Target, a cupin domain-containing protein from Alphaproteobacteria: MKQNLFLHLLNAAKDVYSSSSALKEFAPWPTDLSYEDKPVVLVPAVRQIKHWSDAHPLHKATQQVADYGNWKQSYTEDEVGFGFLQDYGYLELYGPDGHFKTDAGRAYLGYWGRGLYYPWHRHEAEEIYSVVSGSGYFESQGQEAALLGSGETRMHCSNQPHALTMTDGPILTFVLWRGIGMEGLPLMGAE

Starting design, a 65-residue minibinder: MLKKELEKMMKKLSKLAMRVQDLKYEVEGEDPKAYKKLEKILKKIMKMSRKVMKMLDEVDKKEKQ

Folding the sequences together gives this model.
Amino acid sequence: MKQNLFLHLLNAAKDVYSSSSALKEFAPWPTDLSYEDKPVVLVPAVRQIKHWSDAHPLHKATQQVADYGNWKQSYTEDEVGFGFLQDYGYLELYGPDGHFKTDAGRAYLGYWGRGLYYPWHRHEAEEIYSVVSGSGYFESQGQEAALLGSGETRMHCSNQPHALTMTDGPILTFVLWRGIGMEGLPLMGAE
Amino acid sequence: MLKKELEKMMKKLSKLAMRVQDLKYEVEGEDPKAYKKLEKILKKIMKMSRKVMKMLDEVDKKEKQ
Repeated sequence: MKQNLFLHLLNAAKDVYSSSSALKEFAPWPTDLSYEDKPVVLVPAVRQIKHWSDAHPLHKATQQVADYGNWKQSYTEDEVGFGFLQDYGYLELYGPDGHFKTDAGRAYLGYWGRGLYYPWHRHEAEEIYSVVSGSGYFESQGQEAALLGSGETRMHCSNQPHALTMTDGPILTFVLWRGIGMEGLPLMGAE
Repeated sequence: MLKKELEKMMKKLSKLAMRVQDLKYEVEGEDPKAYKKLEKILKKIMKMSRKVMKMLDEVDKKEKQ
């Protein structure tokens, strides 16, 4: 039962991947995915995800797994404050610590709540965001800032600083990582 | 030298933004005047962060020449 929900999520994510030239150009879809029965770890944002309806199939699939996910937060309360931790979280779909194990790449489903500001941060892994539902104002060093919505993407080079601002509503993203540093965590600031 | 100082400034601005944002959360629904002032303060911090980031971009371009 639990595995079937995550298989559905994987297939919905693969449909997004397959329909996007940007995602396909960024990284191949892994061929060695193996389901992992990971422990359930819930974060406060799970409640928000469950009560936020959207017609997008990947959004619906994310809602269906929400109570069973191994959810993560990469910052402490001292770093970002209590309120930030109430309004964000991410799920590793596939990767070294994913619901589907692989060393070939990493993929996340990431949620940030309405009105949240995610200050400038960076990481060694290269990444591409694909907005599933909602919208966000993306700022990336050396690129024009843009409000991005469903189906739109933004790529970041290794250690390229970027920031994200939500205004009227939340955002759900599908994010791919590649290259050196896939196992790492993002760093706040431009360090 | 300039790059390291700008990176320190970005770290401080980000921490200040997070503190102001957390205060906004605390007063939301209880003190509308404080909420609006904190919102304006946060927007000013965001603008300062953009300016510092622009300077870092210029420094990074020079270092790659």

The site combined a helical stretch of the target (V80 to F84), loops carrying Y117, P119, W120 and Q141, a strand bearing E139, and the tail from M188 to E191. The binder's first helix ran from that tail past Y117 to the helical stretch, while its second faced Y117, E139 and Q141. All structures and binding effects came from assessing computer-generated interfaces, and none was measured. Each round mutated the parent sequence, meaning the best binder up to that point.

In round 1, M10→E with R50→Y was predicted to weaken binding. On the first helix, M10 had lain against target W120 and A190, and glutamate kept only W120. On the second, R50 had formed a salt bridge with target E139, which tyrosine merely grazed. Both the lost charge pair and the new charge beside nonpolar groups were plausible costs. Neither mutation was kept.

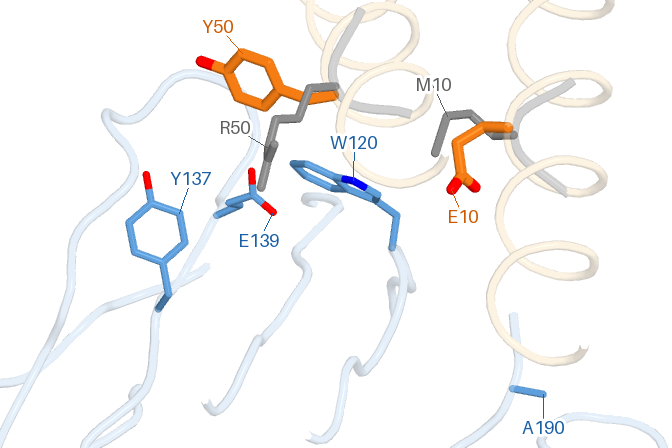
R50→Y and M10→E near target W120, Y137, E139 and A190, with old side chains gray, new ones orange and target residues blue. Each close-up shows one of several predicted models, with close polar atoms joined by dashes; the description keeps to bonds found in a majority of the models.

Round 2 assessed D22→S with D57→T; the binder was predicted to outperform the parent sequence. D22 had rested against target G81 and hydrogen-bonded to the backbone of F82 and G83, whereas serine only brushed them. On the second helix, T57 made a hydrogen bond to target Q141, which aspartate had simply touched. That bond may have outweighed the loss, though neither mutation was tried alone. Both were carried forward.

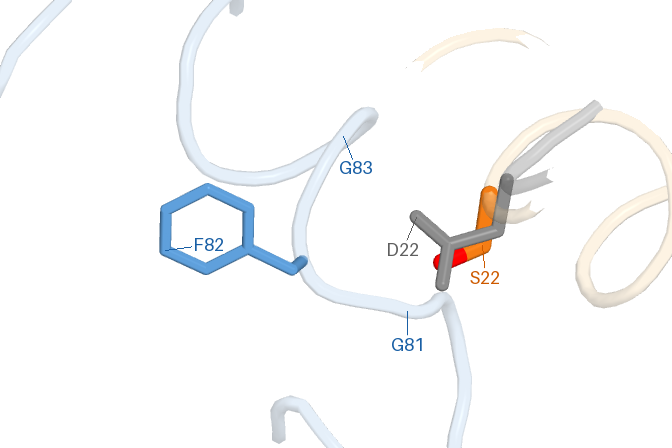
D22→S beside target G81, F82 and G83.

Round 3 modeled E7→H with A17→F, which appeared to impair binding severely. No reliable complex emerged. In the parent sequence, E7 had skimmed target A190 and E191, and A17 had sat against target Y117. A phenyl ring may not have fitted where a methyl group did, but the two effects could not be separated here. The pair was discarded.

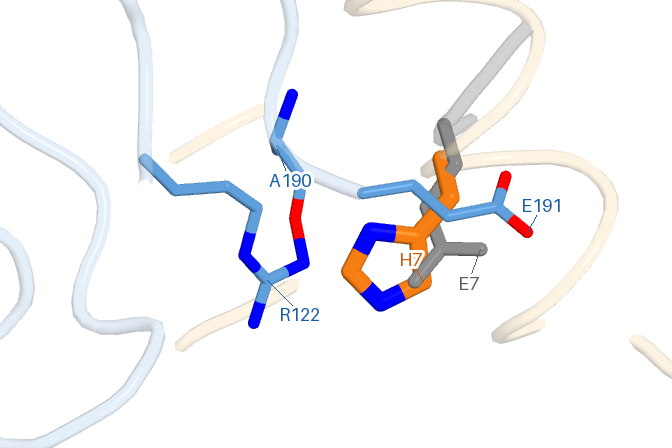
E7→H with target R122, A190 and E191.

In the round 4 simulations, the M18→F, Q21→L variant was predicted to bind far less favorably than the parent sequence. Its placement on the target was uncertain. M18 had occupied a hydrophobic patch formed by target V80, F84 and P119. Q21 had lain along target Y117 and hydrogen-bonded to its backbone, something a leucine side chain cannot do. Neither change was retained.

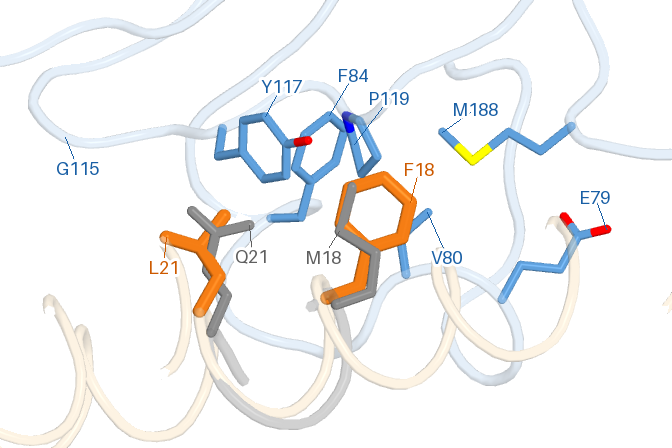
M18→F and Q21→L among target E79, V80, F84, G115, Y117, P119 and M188.

In round 5, M10→L with V52→T had essentially no predicted effect on binding. Leucine touched target W120 and A190 just as methionine had, suggesting that either nonpolar side chain could serve. Position 52 on the second helix had no lasting target contact in either form. Small gains elsewhere, including binder Q21 reaching target L116, brought no clear benefit, and the parent sequence stood.

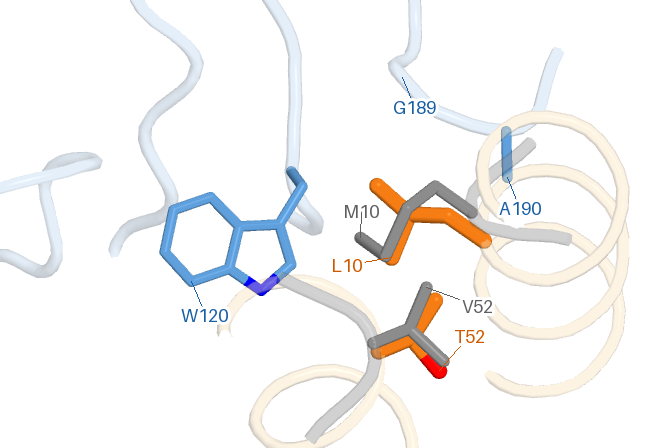
M10→L and V52→T, shown with target W120, G189 and A190.

Round 6 assessed M18→K with R50→M; the binder was predicted to underperform the parent sequence by a wide margin. It could not be positioned with confidence. Lysine brought a charge to the position facing target V80, F84 and P119, while methionine removed the charge that had paired with target E139. Either mismatch could have been responsible, and both were dropped.

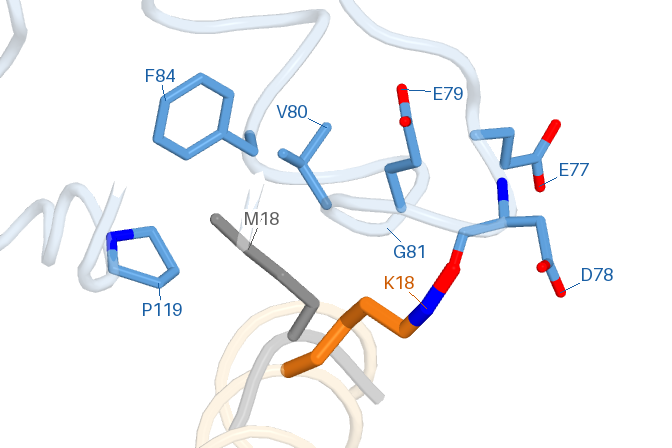
M18→K near target E77, D78, E79, V80, G81, F84 and P119.

Round 7 modeled K11→N with L42→F, and the pair appeared to impair binding. K11 had only skirted target M188 and G189 in the parent sequence, and asparagine settled against G189. On the second helix, F42 met target Y117 more fully than leucine had. Binder S14 lost touch with target M188, but the contacts did not clearly explain the decline. The variant was set aside.

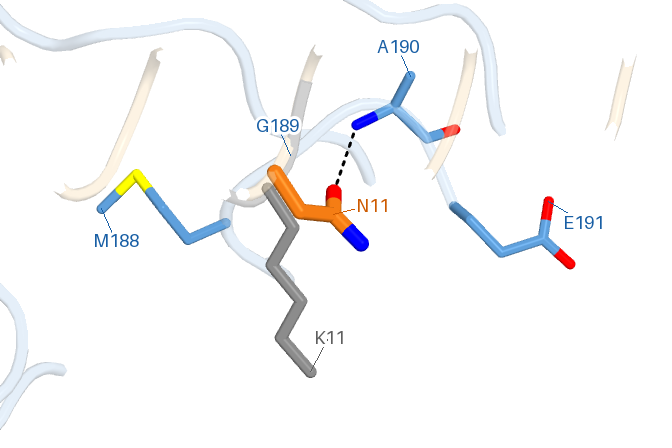
K11→N alongside target M188, G189, A190 and E191.

In the round 8 simulations, the S22→D, R50→K variant was predicted to bind less favorably than the parent sequence. Aspartate regained the contact with target G81 and the backbone hydrogen bonds to F82 and G83. Lysine, however, lost the salt bridge and only glanced off target W120, Y137 and E139. Its shorter side chain and single amine seemed a poor substitute for arginine's broad guanidinium group. Neither mutation was adopted.

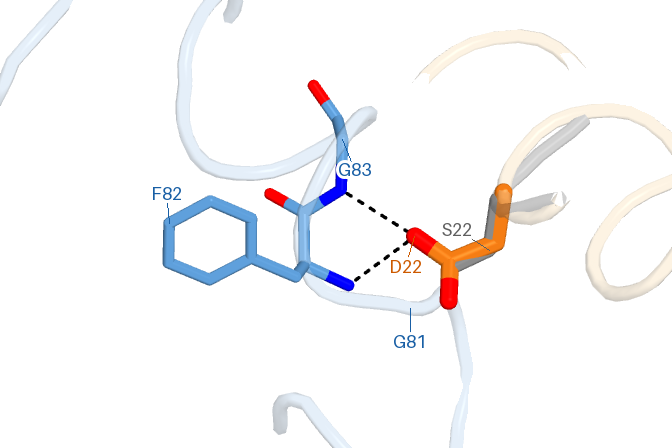
S22→D facing target G81, F82 and G83.

In round 9, M46→L with R50→M was predicted to weaken binding greatly. The model gave no dependable arrangement. M46, on the second helix, had leaned on target Y117, and leucine preserved its nonpolar character. R50→M had now appeared in two such results, making the lost pairing with target E139 the likelier cause. The parent sequence remained.

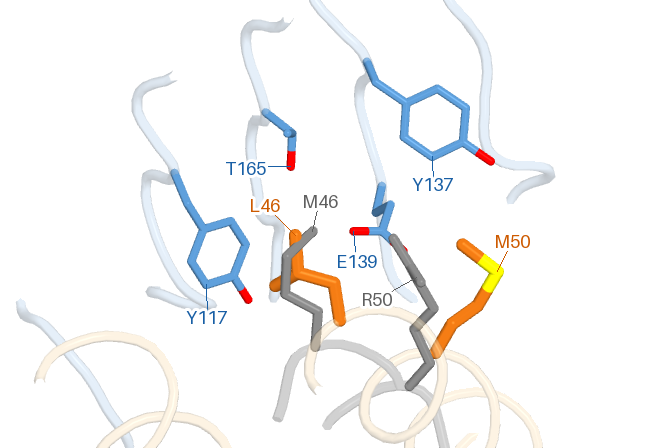
R50→M and M46→L with target Y117, Y137, E139 and T165.

Round 10 assessed M18→I with R50→K; the binder was predicted to underperform the parent sequence. Isoleucine kept target V80 and P119 but missed F84, perhaps because it is shorter than methionine. Lysine did form the salt bridge with target E139 this time, though without arginine's additional close contact. Keeping the charge pair was evidently not enough in this variant, which was discarded.

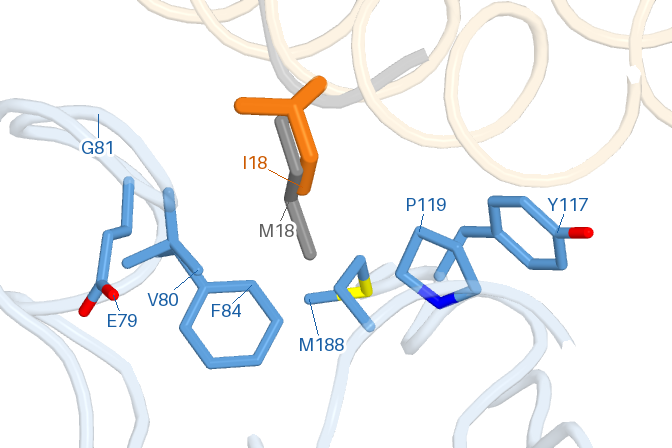
M18→I among target E79, V80, G81, F84, Y117, P119 and M188.

Round 11 modeled M18→F with M46→I, which appeared to enhance binding. Phenylalanine retained target V80, F84 and P119 and added M188, which binder S14 no longer touched. I46 stayed against target Y117, now joined by binder L42, and binder S22 hydrogen-bonded to the backbone of target F82 and G83. The ring may have filled the hydrophobic patch better, although credit belonged to the pair. The result also pointed to Q21→L as the likelier problem in round 4. Both mutations entered the parent sequence.

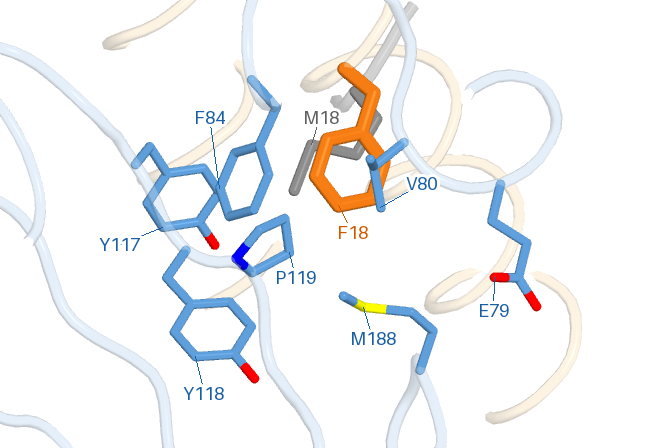
M18→F surrounded by target E79, V80, F84, Y117, Y118, P119 and M188.

In the round 12 simulations, the Q21→F, R50→F variant was computed to bind much less favorably than the parent sequence. No trustworthy binding mode was found. These side chains could make neither Q21's hydrogen bond to the backbone of target Y117 nor R50's salt bridge with target E139. Aromatic bulk apparently did not compensate for removing two polar anchors, and the pair was rejected.

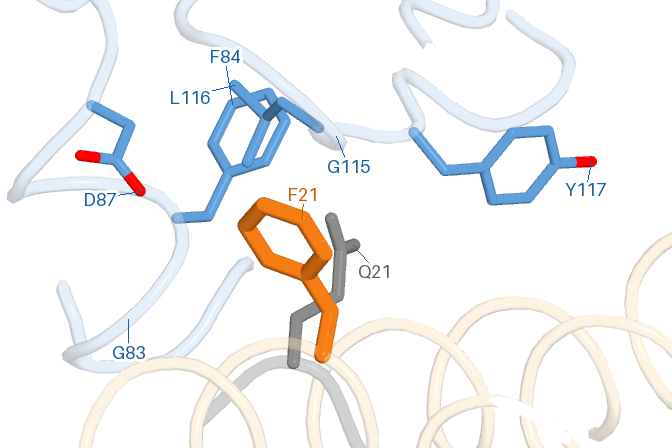
Q21→F near target G83, F84, D87, G115, L116 and Y117, with the variant superimposed on the earlier design's pose.

In round 13, E7→H with S22→D was predicted to improve binding. Histidine lay against target A190 and E191, where glutamate had hardly reached, possibly because like charges no longer repelled. Aspartate kept serine's backbone hydrogen bonds to target F82 and G83 and added contact with G81. The gain came despite binder K11 losing a salt bridge to target E191. In hindsight, A17→F and R50→K looked the likelier liabilities in rounds 3 and 8. Both new mutations were kept.

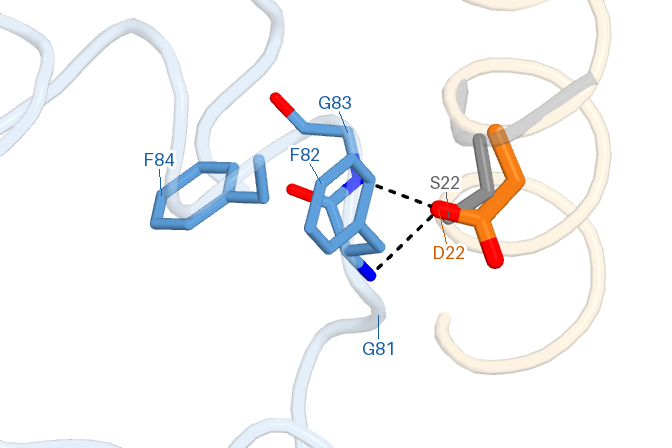
S22→D next to target G81, F82, G83 and F84.

Round 14 assessed S14→T with K36→A; the binder was predicted to perform like the parent sequence. On the first helix, threonine touched target P119 as serine had, its extra methyl group finding no new partner. Position 36 on the second helix had no persistent target contact before or after. The parent sequence was unchanged.

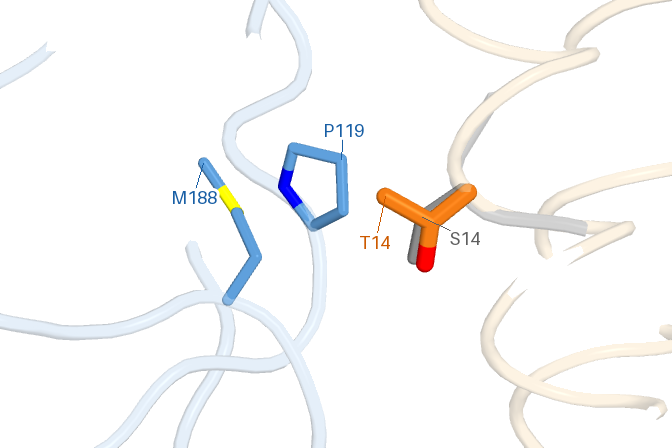
S14→T beside target P119 and M188.

Round 15 modeled H7→F with V27→A, which appeared to impair binding sharply. The binder shifted on the target, and F7 kept target A190 but lost E191. Binder M10, S14 and F18 lost target W120, P119 and F84, respectively, while binder L13, F18 and V20 picked up target Y117, G81 and G115. Position 27, late in the first helix, had no regular target contact in either form, so any effect there was presumably indirect. Neither mutation was kept.

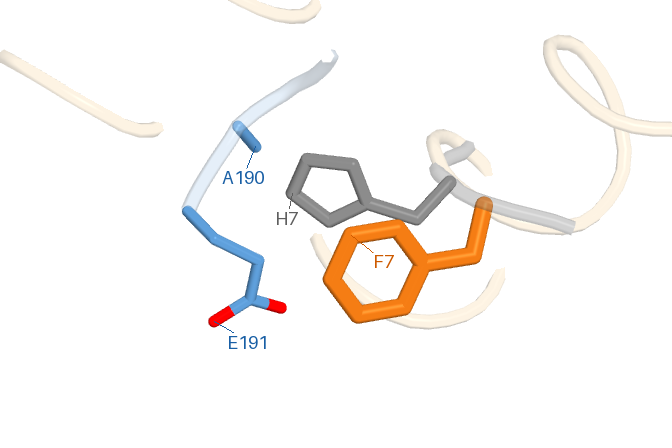
H7→F with target A190 and E191, the old binder overlaid on the new pose.

In the round 16 simulations, the S14→T, V20→I variant was predicted to bind about as favorably as the parent sequence. Threonine again matched serine's contact with target P119, and neither valine nor isoleucine at position 20 engaged the target consistently. Binder K11 recovered its salt bridge with target E191 without evident benefit, suggesting that this pairing mattered little. The variant was not carried forward.

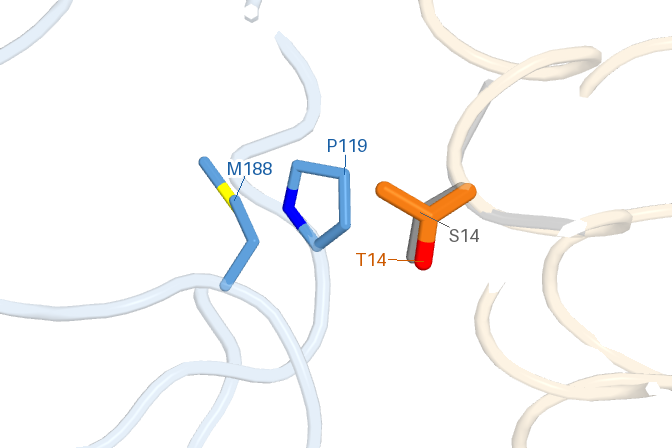
S14→T, shown with target P119 and M188.

In round 17, H7→F with D60→Q had no appreciable predicted effect on binding. Phenylalanine covered target A190 and E191 as histidine had. Near the end of the second helix, glutamine preserved aspartate's hydrogen bond to target Q141, though binder M53 lost contact with target A190. Since F7 was tolerated here, V27→A became the stronger suspect in round 15, perhaps through disturbing the binder's own fold. The parent sequence was retained.

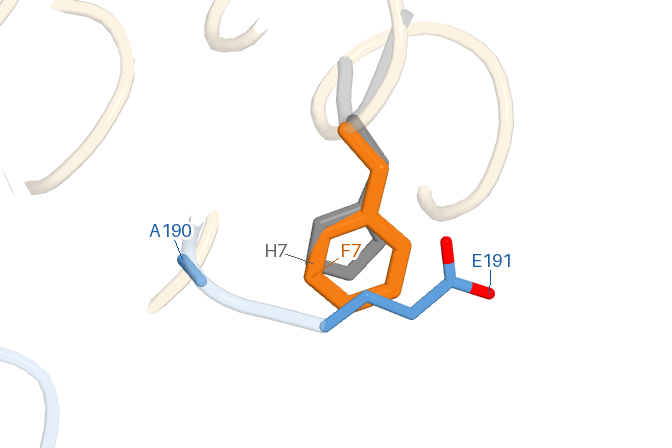
H7→F beside target A190 and E191.

Round 18 assessed H7→M with D22→M; the binder was predicted to fall far below the parent sequence. The complex could not be modeled reliably. Position 7 lost the ring that had covered target A190 and E191, and position 22 lost the side-chain oxygens suited to the backbone of target F82 and G83. The latter seemed the more specific loss, but it was not isolated. Both mutations were dropped.

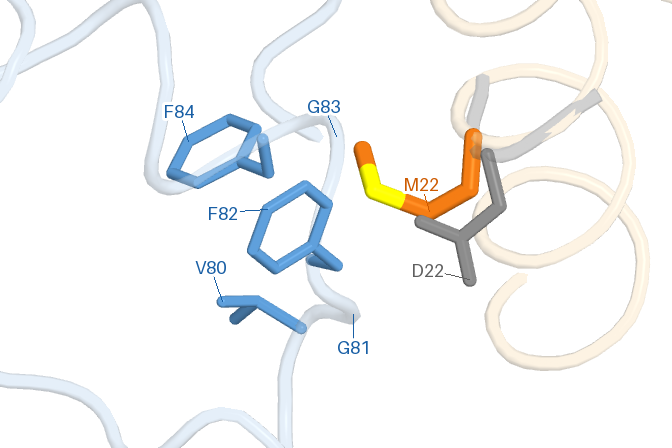
D22→M near target V80, G81, F82, G83 and F84, with the variant superimposed on the earlier design's pose.

The best design was the one from round 13: MLKKELHKMMKKLSKLAFRVQDLKYEVEGEDPKAYKKLEKILKKIIKMSRKVMKMLTEVDKKEKQ

It carried E7→H, M18→F, M46→I and D57→T, with position 22 back at aspartate. Its interface was modeled with confidence, and its predicted binding was far better than that of the starting design.

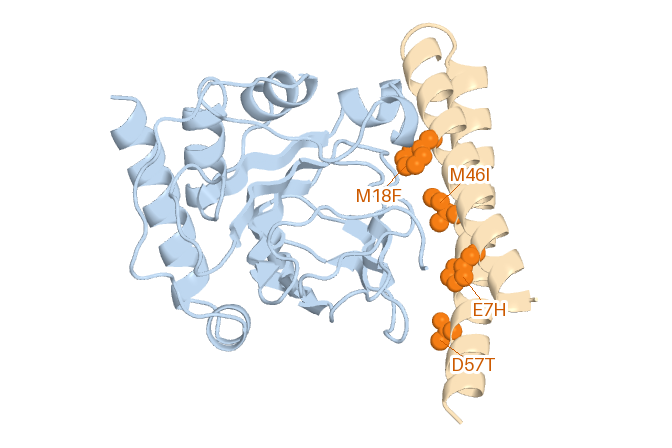
The whole final complex, with the target pale blue, the binder pale orange and side chains that differ from the start as orange spheres.

Overall, the predictions favored hydrophobic contacts framed by specific polar anchors. On the binder's first helix, they favored a large nonpolar residue at 18, with phenylalanine spanning target V80, F84, P119 and M188. They also favored glutamine at 21 for the backbone of target Y117, and a short hydrogen-bond acceptor at 22, aspartate or serine, for the backbone of target F82 and G83. Histidine or phenylalanine suited position 7, methionine or leucine position 10, and serine or threonine position 14.

On the second helix, they favored arginine at 50 opposite target E139; every variant replacing it fared worse, although each carried a second mutation. Nonpolar L42 and I46 met target Y117, and M53 lay against target W120 and P161. Target Q141 took hydrogen bonds from T57 and from aspartate or glutamine at 60. At the edge of the final interface, binder K24, Y25 and E28 engaged target G115, F82 and R114, respectively, but were never varied.

With the caution that all mutations came in pairs, the predictions argued against charge at binder positions 10 and 18, bulk at 17, nonpolar replacements at 21, 22 or 50, and shrinking V27.